Researcher: The target is endoribonuclease YbeY from Bacillota: MNDVKIYFENETDTTIDAAILDNMKRVIEKTVAEEYDGRSFEVSVTIVTNDKIRALNAEYRGKDAPTDVLSFPMDEFDDTSHVEPLGDVVISIERAKKQAEEYGHSLMRELCFLTAHSTLHLLGYDHENGDEERLIMEQKQEDILKSLNITRDI

The starting minibinder is: QSRFPRRRRFVVYLRRGGVDYFLDFIYDRITDEVEFLYAPDDEDIVDTGLFFFRRYFRRYLREYQ

The predicted pose of the binder on its target:
Amino acid sequence: MNDVKIYFENETDTTIDAAILDNMKRVIEKTVAEEYDGRSFEVSVTIVTNDKIRALNAEYRGKDAPTDVLSFPMDEFDDTSHVEPLGDVVISIERAKKQAEEYGHSLMRELCFLTAHSTLHLLGYDHENGDEERLIMEQKQEDILKSLNITRDI
Amino acid sequence: QSRFPRRRRFVVYLRRGGVDYFLDFIYDRITDEVEFLYAPDDEDIVDTGLFFFRRYFRRYLREYQ
């Protein structure tokens, strides 16, 4: 069993339902448990609006293509007596809402999908092996969501 | 003793419109310089990735100092 400490920060004016935050935590915990033996990790999840961030960055003038999610994996560190930082995840709430509407499923489902996707990236997926690793990653994401009963209707 | 070296390799994954991109670079935390090992041929993707990395990088420094 993995002990994953998850730090949520909401940098938006949007309230995120506690049930959604709980499911995102369960997704991270499930994803990590399937990939590592019994080690403790830290994950930071930050919810943002791309528009607010772009307004603060003058270099973004003339560019309006917002980002869905970013993941910042960390290398291991030497102190095995502490909780290891797995990395950071940044999710755009307005993109999640728009994609949920476009795909015909709930915001819960979309945020959990992005969370599973990002956590697999933190674990090192999809940077070396092209289509084969992408297909493996996609299957793992679906299996994780199914195992937690996070369906298109929630 | 520093657990976080001055120069360290990072990978940033970025998803935009359902398409995955990544940046692979060495970051110098003293000079704020980036040395790419790999970057997409899309300046907006690269700029976005680096902007978010720098904005949220302080969590790494706090955790490892």

Modeller: The structures and binding changes all come from a computational model assessing predicted interfaces, not from measurement.

Researcher: Would F22→K in the binder hurt its grip on the target?

Modeller: No, it is predicted to improve it. F22, on the binder's second strand, has no steady target contact. Lysine lies against the target's D126 and E128 and forms salt bridges with both, so its positive charge probably suits this acidic loop. Elsewhere, binder F51 gains contact with target L56. This candidate becomes the baseline.

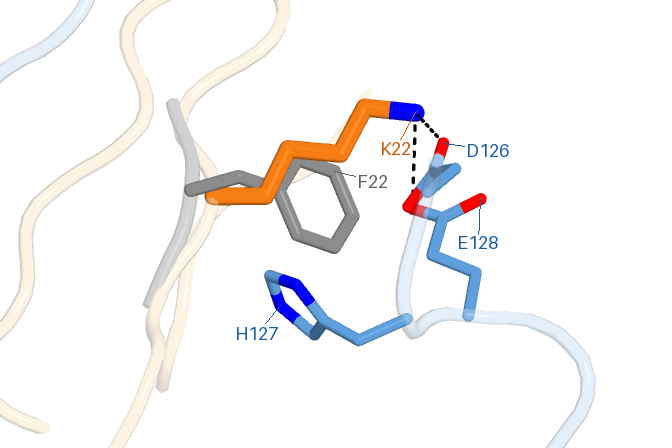
F22→K, with the old side chain in gray, the new one in orange, and target D126, H127 and E128 in blue. Each close-up shows one of several predicted models, with close polar atoms joined by dashes; the discussion ignores those that don't recur across predictions.

Researcher: Describe the predicted binding consequence of G18→R.

Modeller: None. This loop glycine hydrogen-bonds through its backbone to target D68, whereas arginine touches and hydrogen-bonds to target Y103. Binder Y13 and R15 also lose their packing against target H127 and D68, respectively. Gains and losses may cancel, and glycine stays.

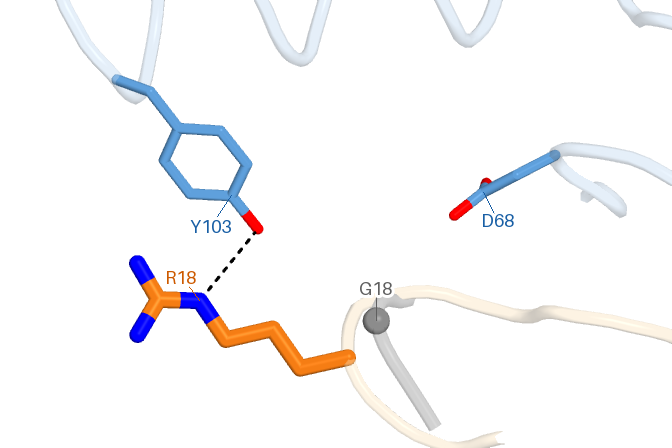
G18→R beside target D68 and Y103.

Researcher: What's the binding outcome of F51→N?

Modeller: No meaningful shift is predicted. On the binder's helix, asparagine keeps phenylalanine's contact with target L56 and adds hydrogen bonds to that residue's backbone and to target N57. Binder F4 also meets target M74. The new bonds may only repay the cost of taking polar groups out of water. F51 stays.

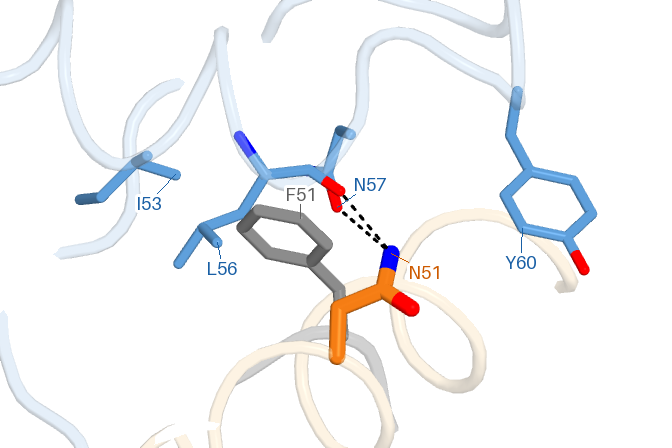
F51→N with target I53, L56, N57 and Y60.

Researcher: Would F51→T weaken the binder's hold?

Modeller: No, modelled binding holds steady, and the baseline is unchanged. Threonine rests against target L56 as phenylalanine does. With both smaller polar residues tolerated, the aromatic ring seems to contribute little here.

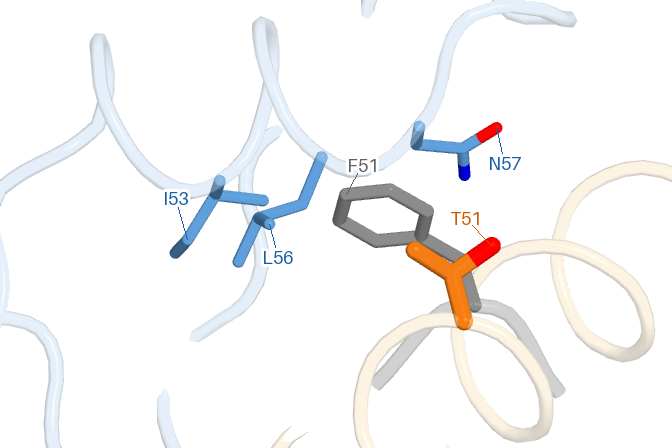
F51→T with target I53, L56 and N57.

Researcher: What is F53→R expected to do to binding?

Modeller: Decline, and steeply. In the baseline, this helix phenylalanine only grazes target F72. The arginine candidate cannot be placed reliably on the target, so it has no contacts to compare. A charge may be poorly tolerated beside that hydrophobic surface. F53 stays.

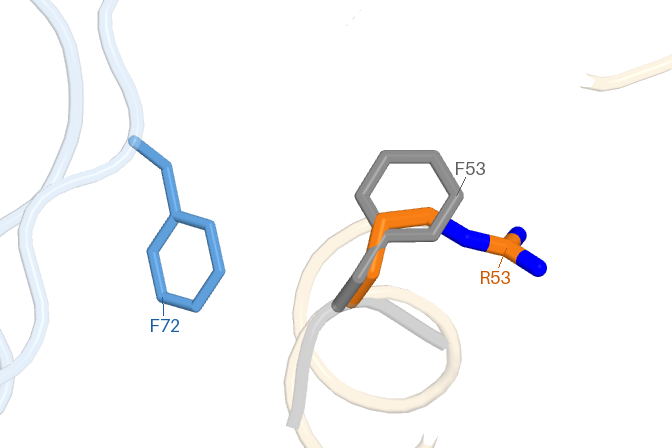
F53→R near target F72.

Researcher: How does binding fare with D20→Q?

Modeller: A large reduction is predicted. D20, on the second strand, hydrogen-bonds to target H117 and sits against target H127. With glutamine, no dependable bound arrangement emerges. Being longer and neutral, it may be unable to mimic a short carboxylate beside these histidines. Aspartate is retained.

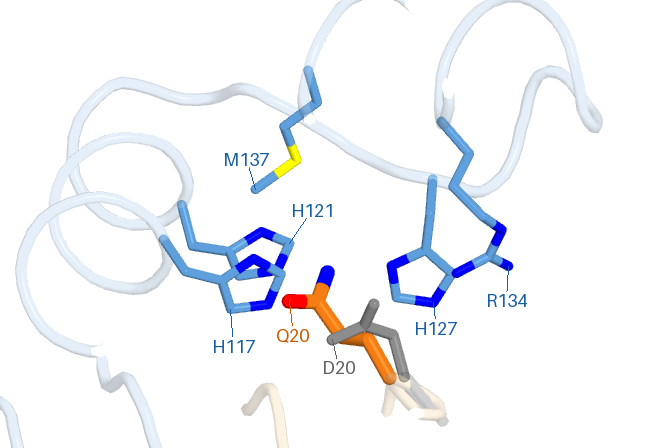
D20→Q laid onto the baseline's pose, with target H117, H121, H127, R134 and M137.

Researcher: Would F52→I loosen the grip?

Modeller: No, predicted binding stays level. From the helix, either side chain reaches the hydrophobic patch of target I53, L70 and V90, suggesting that a branched aliphatic group can stand in for the ring. Binder V12 gains contact with target L70, while binder D47 loses target Y60. The baseline keeps F52.

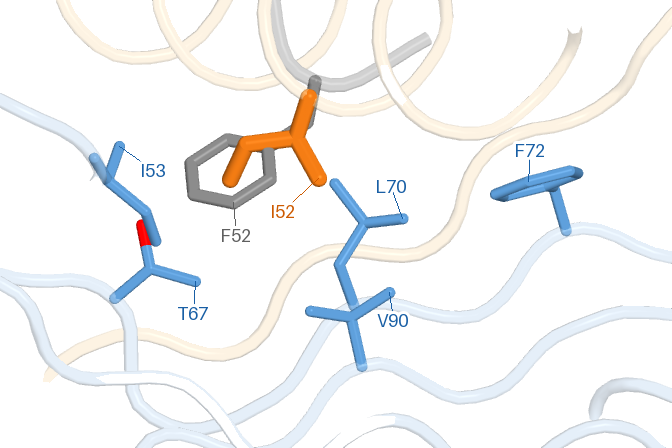
F52→I among target I53, T67, L70, F72 and V90.

Researcher: Give me a verdict on the computed effect of V11→W on binding.

Modeller: None. Valine, on the first strand, only brushes target S71, F72 and P73, and tryptophan merely adds a light touch on target E76, so its bulk appears to go unused. Contacts shift both ways elsewhere: binder F10 gains target M74, for example, while binder R8 loses its salt bridge to target D75. Valine stays.

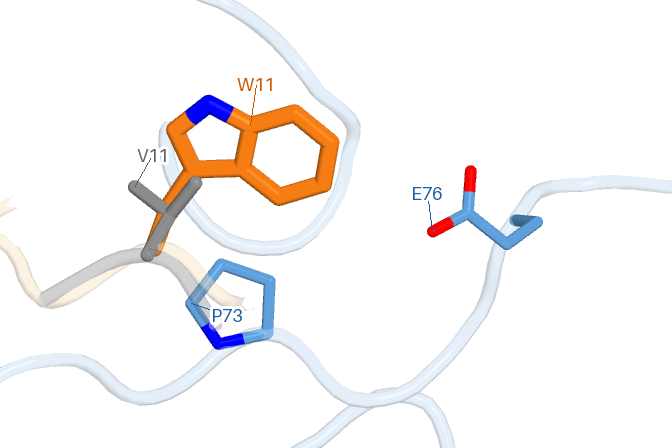
V11→W beside target P73 and E76.

Researcher: What's the outcome of G49→S?

Modeller: No appreciable change in predicted binding. Glycine and serine both make only glancing contact with target L70 from the helix. There seems to be room for a small side chain, but the hydroxyl finds no target partner. The substitution is not carried forward.

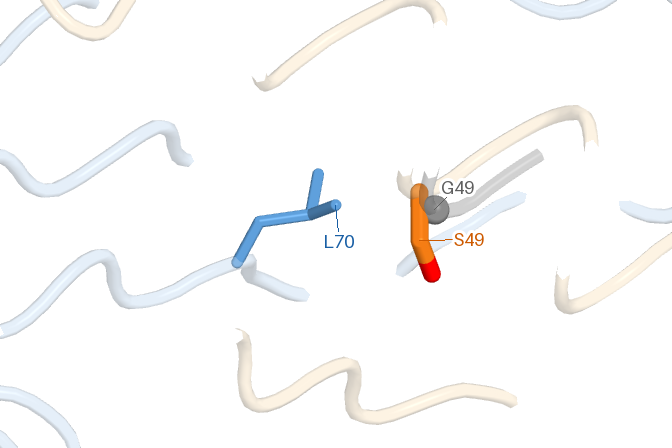
G49→S near target L70.

Researcher: Would F52→L hurt binding?

Modeller: No, it is expected to hold steady. Leucine keeps target I53 and L70 but loses V90. Binder V12 gains target L70 as binder L14 loses it, and binder Y13 and K22 shed some packing. Together with isoleucine, this suggests that several sizeable hydrophobic residues serve here. F52 remains.

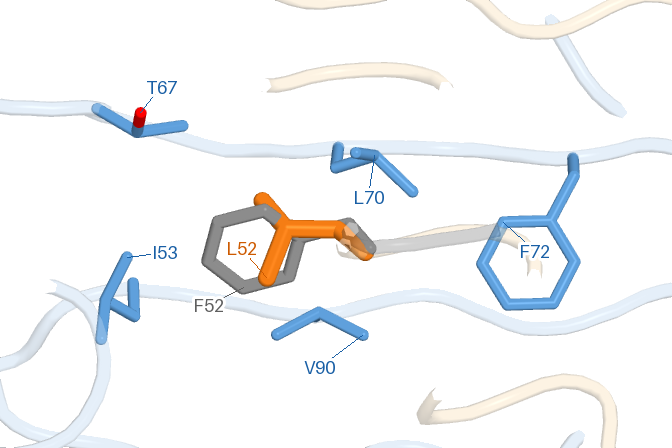
F52→L among target I53, T67, L70, F72 and V90.

Researcher: Sum up the predicted binding consequence of L14→I.

Modeller: Improvement. Leucine, on the first strand, touches target T67 and L70, while isoleucine keeps only L70, so the local contacts don't explain the gain. Branching near the backbone favors strands and may steady this one, which pairs with the target's. Binder R8 also trades its salt bridge with target D75 for one with E76 and hydrogen-bonds to the backbone of target M74. I14 joins K22 in the baseline.

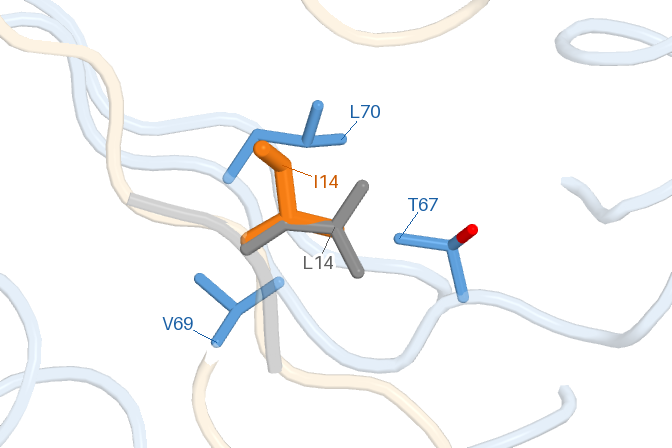
L14→I with target T67, V69 and L70.

Researcher: What does the binder's Y60→L do to binding?

Modeller: The model predicts a reduction. This helix tyrosine spans target M74 and P85, but leucine reaches only M74. Binder R8 and F10 also lose their contacts with target M74, and new salt bridges from binder R59 to target E9 and E11 apparently don't compensate. The ring's reach probably matters, and tyrosine stays.

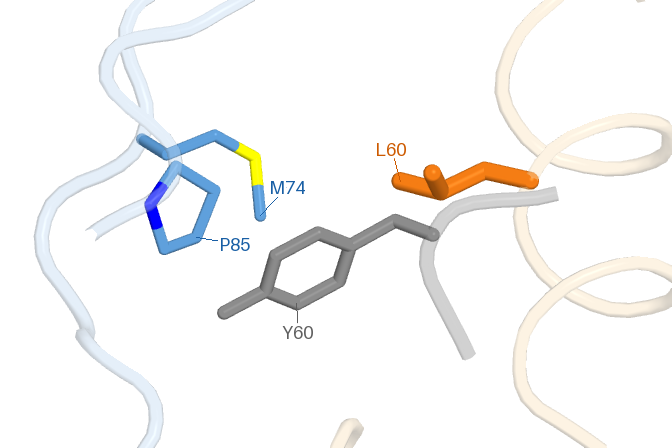
Binder Y60→L with target M74 and P85.

Researcher: Would K22→Y cost the binder any grip?

Modeller: Yes, it is predicted to weaken binding. Tyrosine still touches target E128 but forfeits the salt bridges to both D126 and E128, although binder R59 gains one to target E9. Both aromatic residues trail lysine here, which points to charge as the useful feature. K22 is kept.

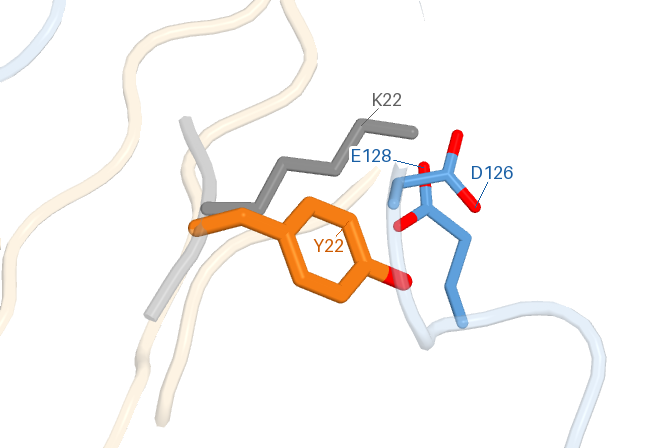
K22→Y beside target D126 and E128.

Researcher: A verdict on the modelled binding effect of D44→Y?

Modeller: Decline. Aspartate, on the helix, skims target Y60, K63, D64 and A65, whereas tyrosine settles against target Y60. However, binder R8 and F10 lose contacts with target M74, binder D20 loses a hydrogen bond to target H127, and binder R55 comes near the likewise positive target K52. These costs may outweigh the added packing. D44 stays.

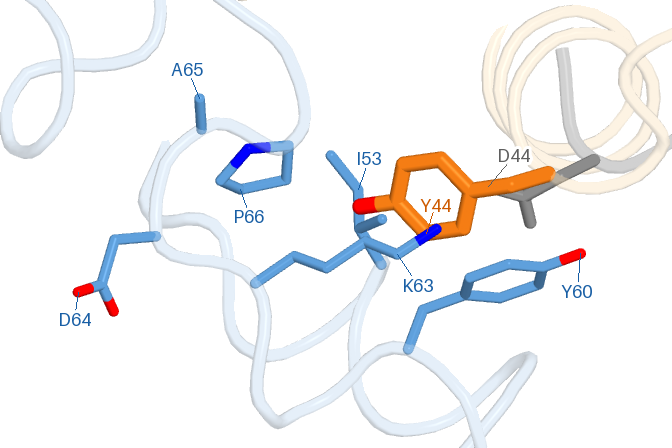
D44→Y with target I53, Y60, K63, D64, A65 and P66.

Researcher: What's the binding outcome of F53→M?

Modeller: A predicted reduction. In the current baseline, F53 rests against target F72 and M74, while methionine scarcely reaches F72. Binder R8 also loses its hydrogen bond to target M74 and its salt bridge to target E76. Since arginine fares badly too, the position seems to prefer a rigid aromatic face to a flexible chain, even a nonpolar one. F53 remains.

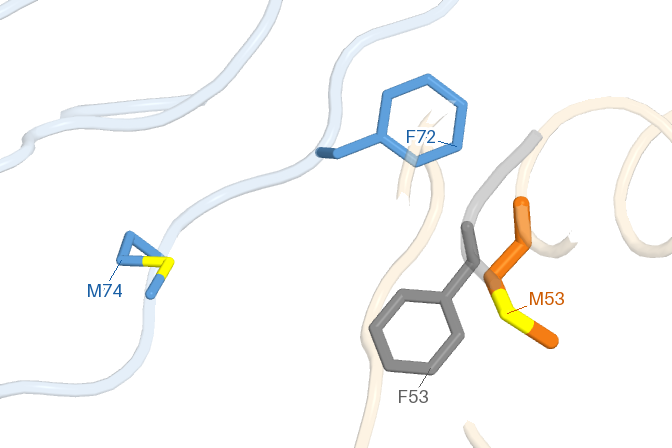
F53→M with target F72 and M74.

Researcher: Would Y56→I hurt the binder's grip?

Modeller: No, it is predicted to improve it greatly. Tyrosine, on the helix, contacts target F72, D88 and V90. Isoleucine keeps F72 and D88, while binder F52 picks up V90 and binder D20 loses its hydrogen bond to target H127. A more compact side chain may let the helix seat better, though the contacts alone don't explain so large a gain. I56 enters the baseline.

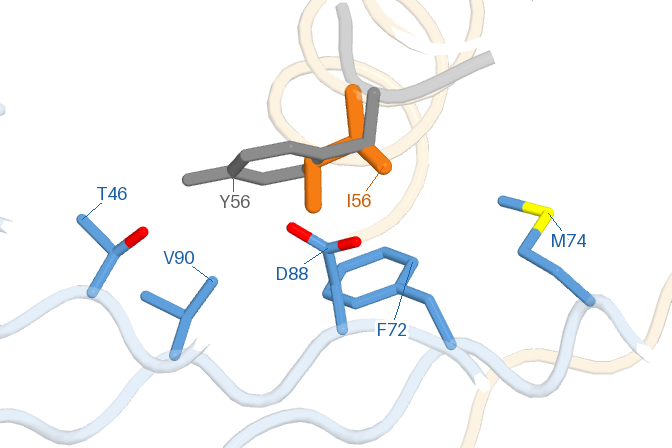
Y56→I among target T46, F72, M74, D88 and V90.

Researcher: Describe the expected binding consequence of Y13→L.

Modeller: Decline, a large one. Y13, on the first strand, pairs backbone to backbone with target S71, lies against target S71, P73, H121, D126 and H127, and hydrogen-bonds to D126. The leucine candidate has no trustworthy placement. It could in principle keep the backbone pairing, so the missing ring and hydroxyl are the likelier cause. Y13 stays.

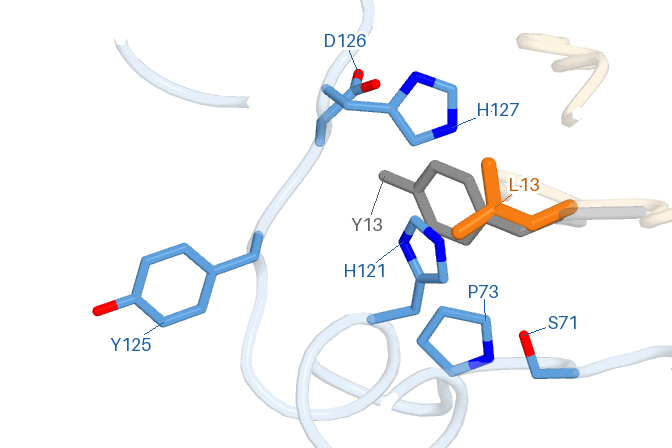
Y13→L with target S71, P73, H121, Y125, D126 and H127.

Researcher: Which candidate ranks best overall?

Modeller: The one carrying L14→I, F22→K and Y56→I, predicted to bind far better than the start, with a confidently modelled interface: QSRFPRRRRFVVYIRRGGVDYKLDFIYDRITDEVEFLYAPDDEDIVDTGLFFFRRIFRRYLREYQ

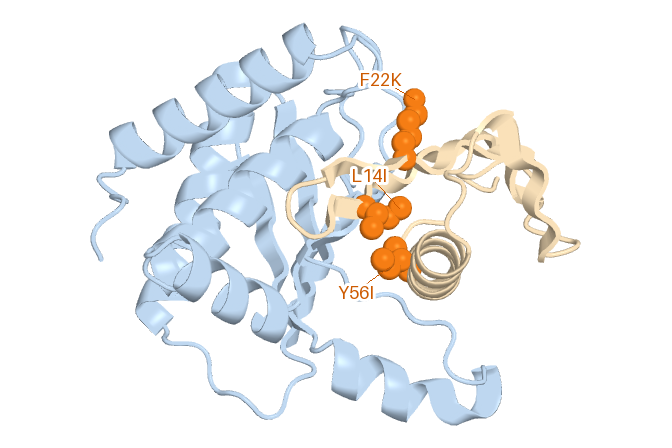
The whole final complex, with the target in pale blue, the binder in pale orange and side chains that differ from the start as orange spheres.

Researcher: What does this target want from a binder?

Modeller: The predictions favor a strand whose Y13 and R15 pair with the target backbone at D68, V69 and S71, with isoleucine at binder position 14 against target L70. On the second strand, they favor aspartate at 20 beside target H117 and H127, and lysine at 22 facing target D126 and E128.

On the binder's helix, they favor a sizeable hydrophobic residue at 52, phenylalanine at 53 and compact isoleucine at 56, together covering the surface around target L70, F72 and V90, plus tyrosine at 60 across target M74 and P85. Binder positions 11, 18, 49 and 51 tolerate the substitutions tried, without benefit. The predictions argue against removing the rings at binder positions 13, 53 and 60, giving up the charges at 20 and 22, or placing a bulky tyrosine at 44.